# Designing a minibinder for a bacterial bAvd-like domain

The site on this bacterial bAvd-like domain-containing protein posed a problem of mixed chemistry. Positively charged arginines lay among aromatic rings and small polar groups, spread over helices and loops. A binder had to cover that surface while making up for the water it displaced.

Target sequence: MASPNQYPLYEHWYKTMNWLLDRCDRMPKHLRFTVSGRMVTMSTDIAELLLEAIYSRDKLPKLQAINLQLEKLRLYCRLCKDRNYFTLTQYEYISREINEAGKMCGGWMKNHSAE

Starting minibinder, 94 residues: MSKEKKFGYTYEELRAIAREIAVRLAGTDDPEVLELADKAAREQWQLLDGISPDEVADLAEDALILLEEKGIVDSDKAKQDKIVAELRERLKNQ

Backbone model:
Amino acid sequence: MASPNQYPLYEHWYKTMNWLLDRCDRMPKHLRFTVSGRMVTMSTDIAELLLEAIYSRDKLPKLQAINLQLEKLRLYCRLCKDRNYFTLTQYEYISREINEAGKMCGGWMKNHSAE
Amino acid sequence: MSKEKKFGYTYEELRAIAREIAVRLAGTDDPEVLELADKAAREQWQLLDGISPDEVADLAEDALILLEEKGIVDSDKAKQDKIVAELRERLKNQ
């Protein structure tokens, strides 16, 4: 059984998740139970879904759930930009990392469905 | 006429910190490096509500993102952390 670190999407998300957790830690404390707390949860949920996809025979439901969580995370990242919780540089960075994860997830779904 | 301060810094002080970080990360004070540092400082200055009290770490993170995007540096968290720690210590004693 291949270990999780042999999957490029898992490695990419581990790096991205760590960045988001660090960023959320620096946000004002009153956001911990709303915006930043939800972003942390969505980030870790995606990591868990990736592990489930790796060890599942039918991966499609897990990959589809990851896509939905990525969309939700895009919403919160835009909110953070619009409310000046992120600098524009931070927003552009995380947007690129989320889009890359989406492309990898989409590619995985295509390859899985073709088998 | 008093200058506006955020987190205990005027804009000019914040810009100087950003420039020092960027120069140390890139190993050069080329105009492109200084321009990216200024971009990081301007963006940090525009944050409303004072979201982050740790402006040194935030400037270092944004400077690294901008420099890495331009291909000037590779990501190096240990180097970033060392620069931040040294600046925090120095600024604490100003």

All structures here were predicted, and every change in binding was computed from them rather than measured.

At the start, binder helix 3 set D58 and E61 against target R23 and R26, D62 against T87, T89 and Q90, and E69 against R96. Binder I65 and L66 added nonpolar contacts around target T89. From binder helix 2, E43 reached target T87 to T89, while L47 and I51 in the connecting loop met the target's loops. Each mutant was made from the best design so far and compared with it.

## 1. D62N

D62N underperformed the starting design in silico. The aspartate in helix 3 had hydrogen-bonded to target T87 and Q90 and rested against T89 and Q90. Asparagine kept only the interactions with Q90. Since the two side chains are similar in size, the carboxylate probably suited this cluster of hydrogen-bond donors better than an amide did.

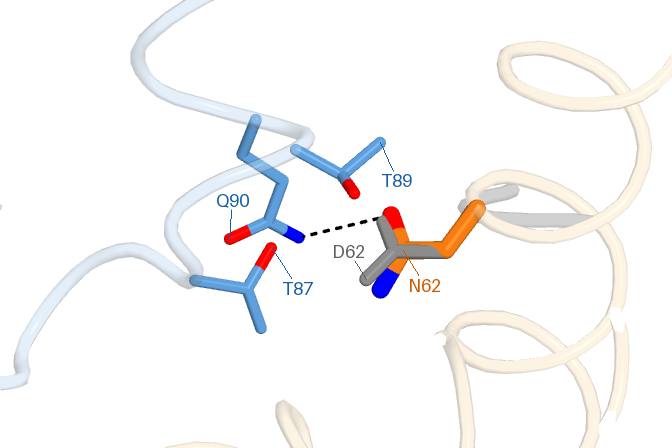
D62N, with the old side chain in gray, the new one in orange, and target T87, T89 and Q90 in blue. In every panel, a dashed line is a polar contact in that particular model; a bond that most other predictions lack is treated as absent in the text.

## 2. D62S

D62S was expected to hurt binding. Serine only grazed target T87, T89 and Q90, apparently too short to reproduce the aspartate's hydrogen bonds. Binder P53 gained contact with target R26, and binder E61 formed a hydrogen bond to target Q90, but these did not offset the loss.

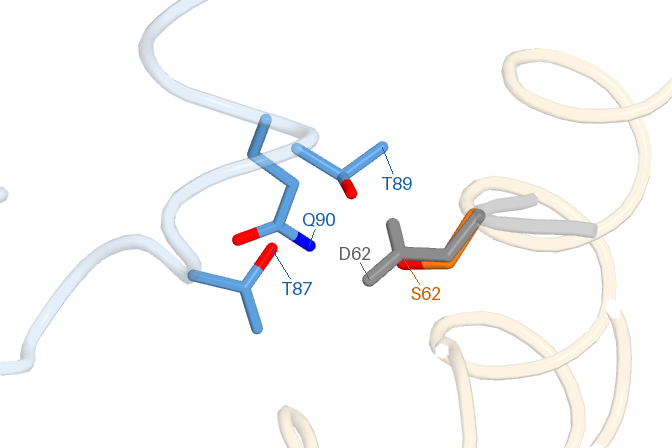
D62S beside target T87, T89 and Q90.

## 3. L66Y

With L66Y, the design underperformed by a wide margin in silico. The leucine in helix 3 had leaned against target T89. The mutant could not be placed reliably on the target, so its contacts were unknown. A long aromatic side chain may have been too much for the space the leucine occupied.

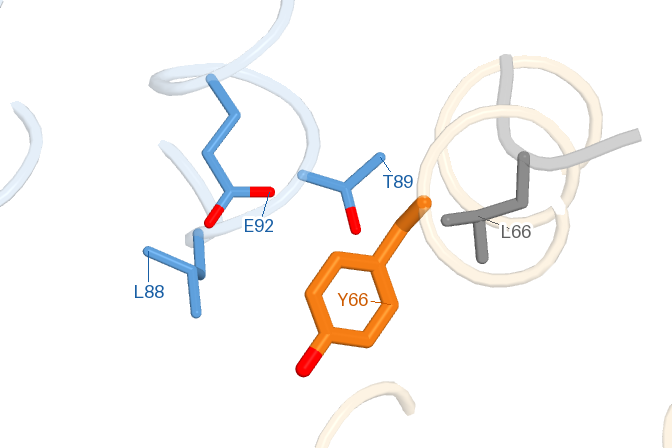
L66Y with target L88, T89 and E92.

## 4. Q46S+L48V

Q46S+L48V outperformed the starting design in silico and became the best design so far. Position 46, in helix 2, was only marginally in contact with target N84 before and after. In the loop, L48 had merely brushed N84, whereas V48 sat against it and formed a hydrogen bond between the two backbones. Binder P53 also gained contact with target R26.

The shorter, branched valine may have let the loop settle closer to the target. The contacts pointed toward position 48, but neither mutation was tested alone, and both were carried forward.

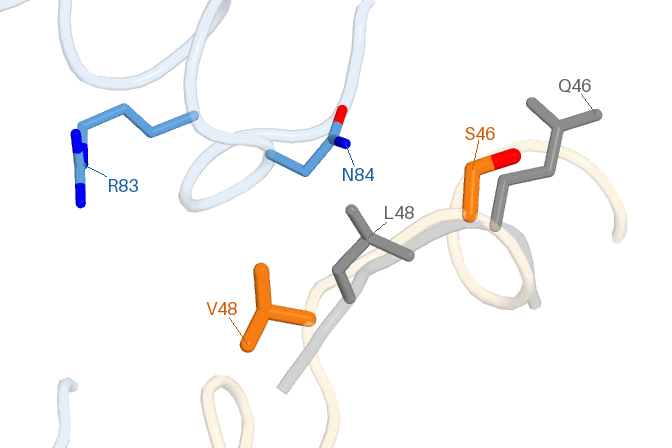
Q46S+L48V near target R83 and N84.

## 5. S46L

S46L made no appreciable difference in silico, and serine was retained. Leucine, like serine, had only glancing contact with target N84. That a small polar residue and a larger nonpolar one fared alike suggested that this side chain contributed little to the interface.

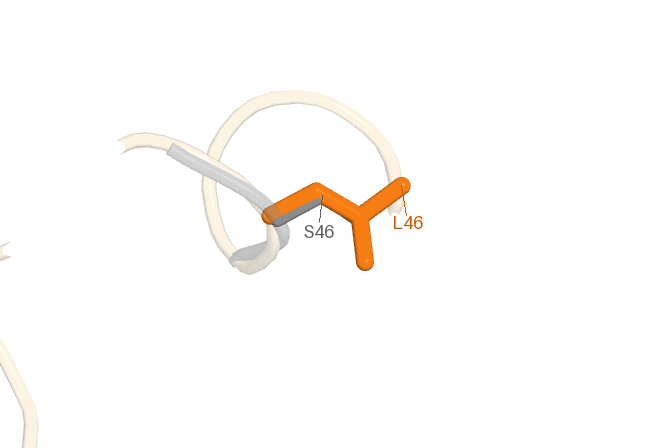
S46L, with no target residue close enough to be drawn.

## 6. E43F

E43F was expected to hurt binding severely. The glutamate in helix 2 had lain along target T87 and L88 and hydrogen-bonded to both the backbone and side chain of T89. No trustworthy arrangement of the mutant complex emerged. Phenylalanine offers no oxygen to accept those bonds, which plausibly cost the binder an anchor.

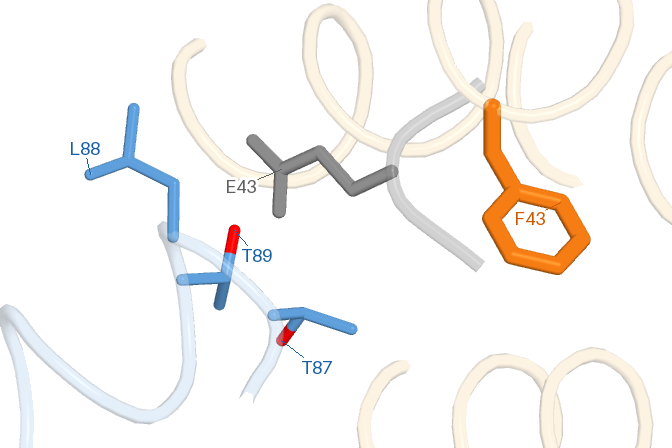
E43F laid onto the earlier design's pose, with target T87, L88 and T89.

## 7. E43R+I65M

The double mutant E43R+I65M underperformed badly in silico, and its position on the target was uncertain. Arginine replaced the hydrogen-bond acceptor facing target T89 with a longer, positively charged donor. In helix 3, flexible methionine replaced an isoleucine that had fitted against target T89 and Y93. Either mutation could have contributed, although E43F had already shown position 43 to be sensitive.

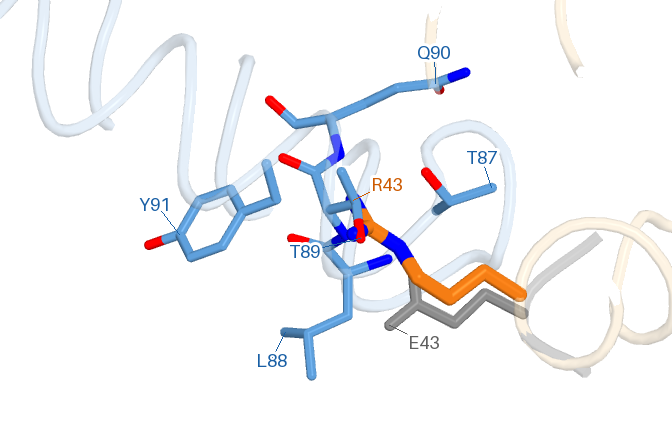
E43R laid onto the earlier design's pose, beside target T87 through Y91.

## 8. E61P+D62M

E61P+D62M was expected to hurt binding greatly, and it yielded no dependable model of the complex. Binder E61 had rested on target W19, hydrogen-bonded to it and formed a salt bridge with R26. Binder D62 had supplied hydrogen bonds to target T87 and Q90. Both carboxylates were now gone, and proline may also have distorted helix 3, but these effects could not be separated.

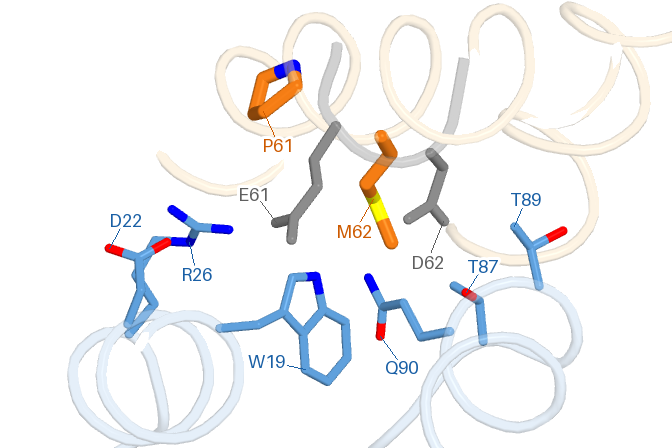
E61P+D62M laid onto the earlier design's pose, with target W19, D22, R26, T87, T89 and Q90.

## 9. E61P+E69D

In silico, E61P+E69D underperformed the best design so far. Proline lost the interactions with target W19 and the salt bridge to R26, while the shorter D69 still paired with target R96. Binder D58 gained contact with target R26, but the binder's loop loosened: I51 left target P28 and Y85, and P53 left R26. With the charge pair at position 69 preserved, proline seemed the likelier cause.

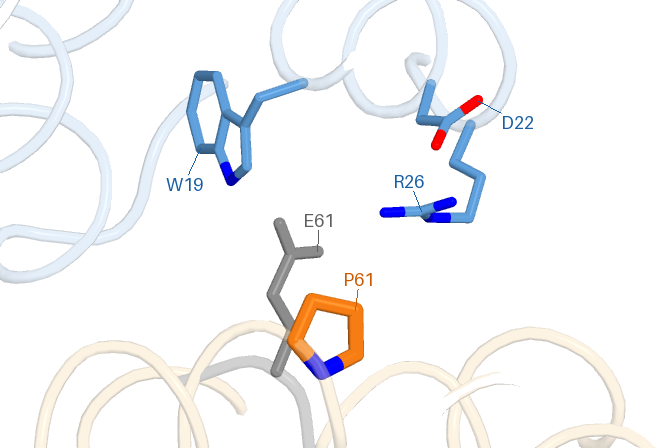
E61P with target W19, D22 and R26.

## 10. D54L+E61A

D54L+E61A underperformed heavily in silico. Loop position 54 scarcely reached target R26 as either residue. Alanine at 61 kept none of the glutamate's interactions with target W19 and R26, and binder I51 and P53 lost contact with target Y85 and R26, respectively. Removing two negative charges near an arginine-rich patch probably weakened the attraction, though each mutation's share was unknown.

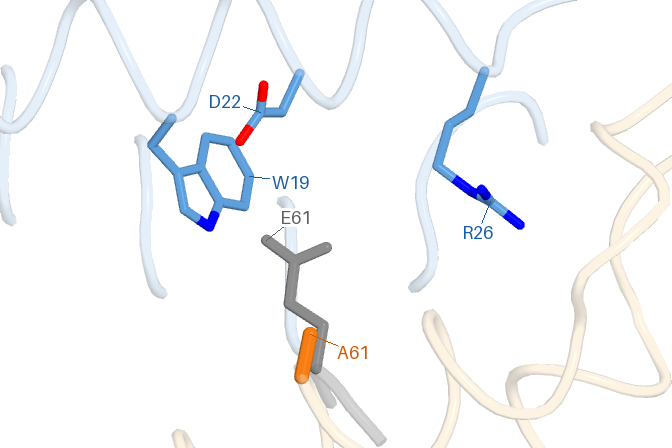
E61A near target W19, D22 and R26.

## 11. E43L+D62L

E43L+D62L was expected to hurt binding sharply. The prediction did not settle on a credible placement for this mutant. Both original carboxylates had hydrogen-bonded to the target stretch from T87 to Q90. Leucines could at most cover those polar groups without giving them partners, a likely reason for the result.

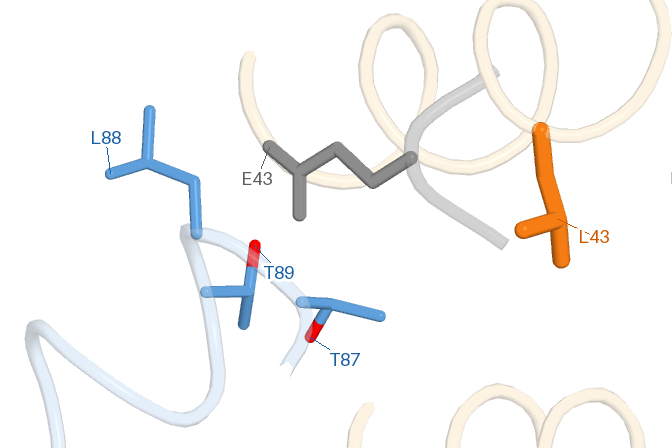
E43L laid onto the earlier design's pose, next to target T87, L88 and T89.

## 12. G50L+P53D

The loop mutant G50L+P53D underperformed in silico. Glycine had skimmed target P28 and proline had rested on R26, but neither replacement held a consistent contact. Binder V48 also lost its backbone hydrogen bond to target N84, and binder I51 came away from target P28 and Y85. Losses spread this widely suggested a change in loop shape, which either mutation might have caused.

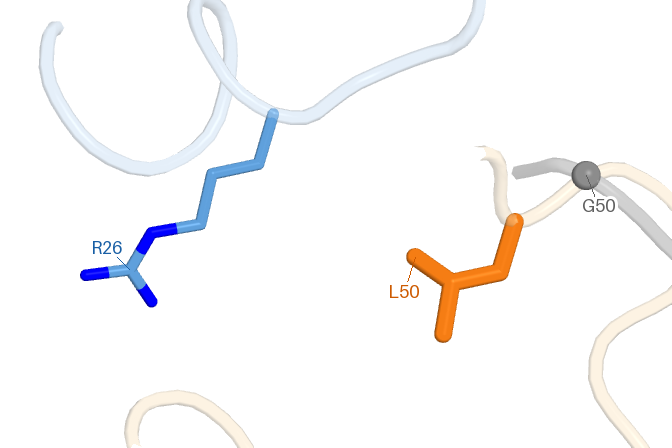
G50L with target R26.

## 13. E55P

E55P was expected to help binding, and it joined Q46S+L48V in the best design so far. Neither residue at position 55 engaged the target consistently, so the contacts did not explain the gain. One possibility was that proline, which is often well suited to the first turn of a helix, steadied the start of helix 3.

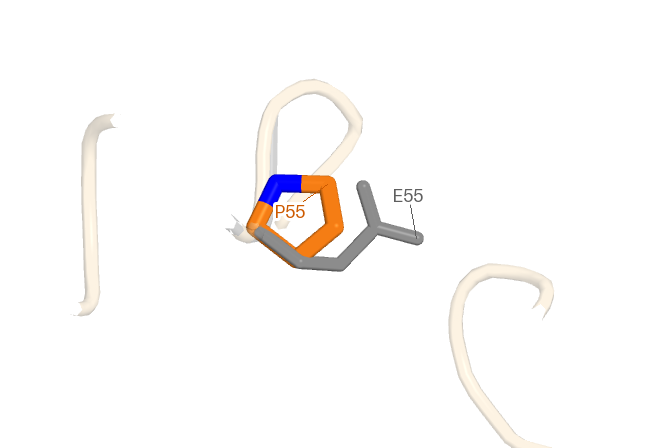
E55P, with no target residue near enough to be shown.

## 14. E43D

E43D underperformed the best design so far in silico. Aspartate still touched target T87 and hydrogen-bonded to T89, but it lost the contact with L88 and the bond to the T89 backbone. The charge was unchanged and the side chain was one methylene shorter, so reach appeared to matter as well as acidity.

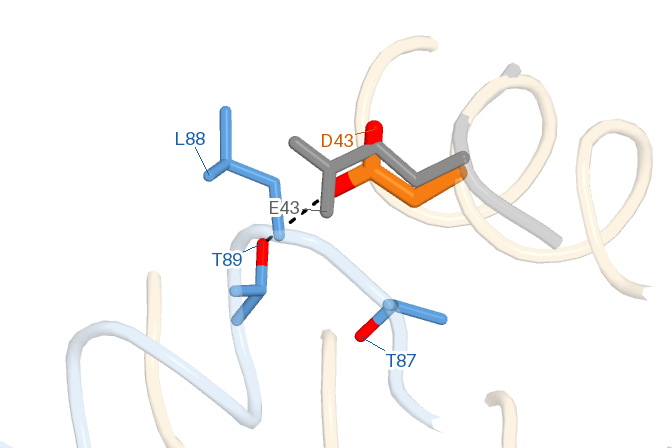
E43D beside target T87, L88 and T89.

## 15. E69A

E69A was expected to hurt binding. The glutamate in helix 3 had lain against target R96 and formed a salt bridge with it, whereas alanine made no lasting contact. A new contact between binder I51 and target M27 did not compensate, suggesting that the charge pair was a useful part of the interface.

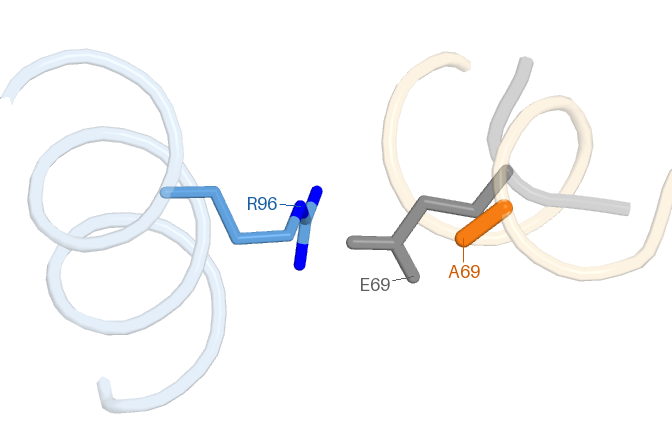
E69A with target R96.

## 16. L47Y

L47Y underperformed severely in silico. The loop leucine had nestled against target F86 and T87. Tyrosine instead contacted target Y85 and T87 and hydrogen-bonded to R23, while binder I51 lost its own contact with Y85. The larger ring seemed to disturb the loop's fit at a cost greater than the new hydrogen bond could repay.

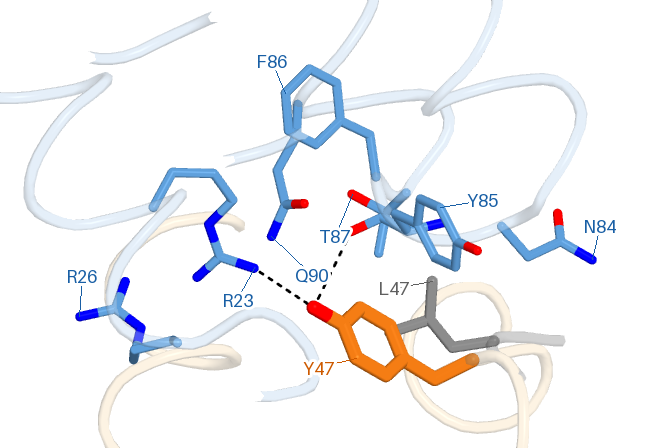
L47Y among target R23, R26, N84, Y85, F86, T87 and Q90.

## 17. P53E

P53E outperformed the best design so far in silico and was carried forward. Proline had contacted only target R26. Glutamate lay along R26, M27 and P28, and its backbone hydrogen-bonded to that of R26. Binder D54, A57 and D58 also gained close contact with this arginine.

Unlike proline, glutamate has a backbone NH and a less constrained main chain, which may have allowed a closer fit. No salt bridge appeared at position 53, and the earlier aspartate there, introduced with G50L, had not engaged the target, so charge alone was an unlikely explanation.

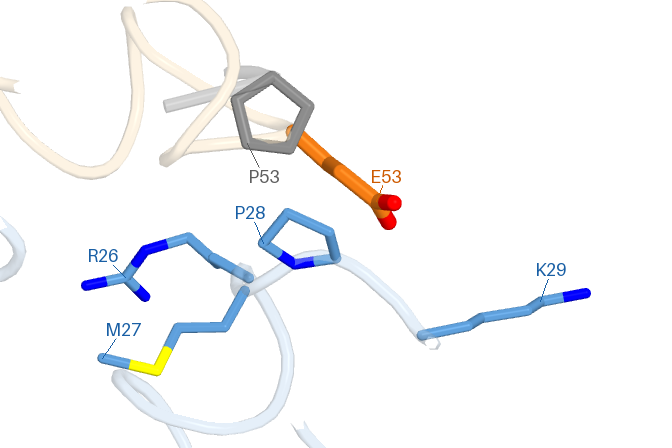
P53E alongside target R26, M27, P28 and K29.

## 18. E43H+I65L

E43H+I65L was expected to hurt binding a great deal. Histidine stayed against target T87 and L88 and hydrogen-bonded to T89, but missed the T89 backbone, as aspartate had. Leucine at 65 kept target T89 and Y93 but lost W19, which the isoleucine had by then reached. The salt bridge from binder E69 to target R96 also disappeared. The drop could not be assigned to either mutation alone.

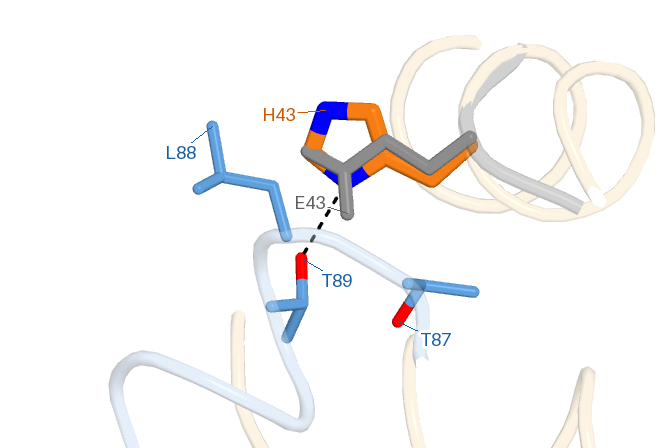
E43H with target T87, L88 and T89.

## 19. G50F

With G50F, the design strongly underperformed in silico. The loop glycine had only skirted target P28, and phenylalanine found a new contact with H30. However, binder V48 lost target Y85, and binder E53 lost target M27. As with the mutant containing G50L, neighboring contacts suffered, suggesting that the loop relied on glycine's small size or backbone freedom.

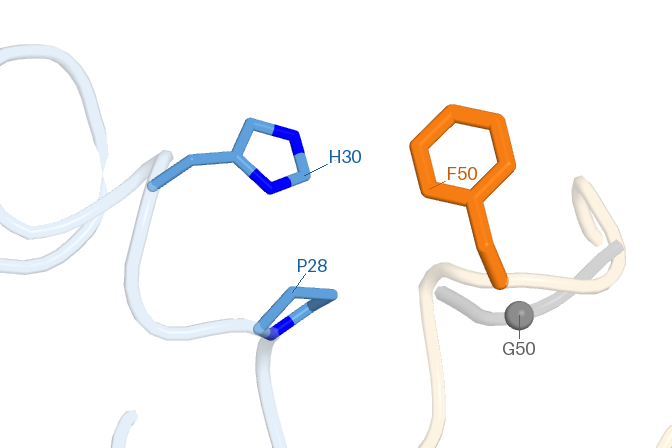
G50F near target P28 and H30.

## The final design

The best design overall was mutant 17, which carried Q46S+L48V+P53E+E55P. It far outperformed the starting design in silico, and its interface was predicted with confidence.

Final sequence: MSKEKKFGYTYEELRAIAREIAVRLAGTDDPEVLELADKAAREQWSLVDGISEDPVADLAEDALILLEEKGIVDSDKAKQDKIVAELRERLKNQ

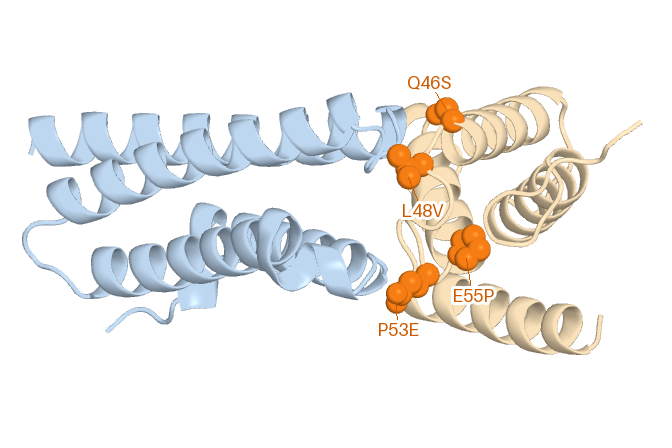
The whole final complex, with the target in pale blue, the binder in pale orange, and side chains that differ from the start as orange spheres.

## What this target wanted from a binder

The predictions favored well-placed carboxylates against the target stretch from T87 to Q90: glutamate at binder position 43, long enough to reach the T89 backbone, and aspartate at 62. They also favored keeping binder E69 opposite target R96 and, judging only from double mutants, binder E61 against target W19. Binder D58 paired with target R23 and R26 but was never mutated. Aliphatic I65 and L66 completed this face of the binder around target T89, with I65 extending to W19 and Y93.

In the binder's loop, the predictions favored a close fit, with aliphatic side chains at 47, 48 and 51, glycine at 50, and backbone hydrogen bonds from V48 to target N84 and from E53 to target R26. Proline was preferred to glutamate at 55, while position 46 accepted serine or leucine.

The predictions argued against shortening or replacing the acids at binder positions 43 and 62, removing those at 61 and 69, and putting aromatic rings at 47, 50 or 66. A new contact from a bulky loop residue was a poor trade when it cost neighboring residues their fit.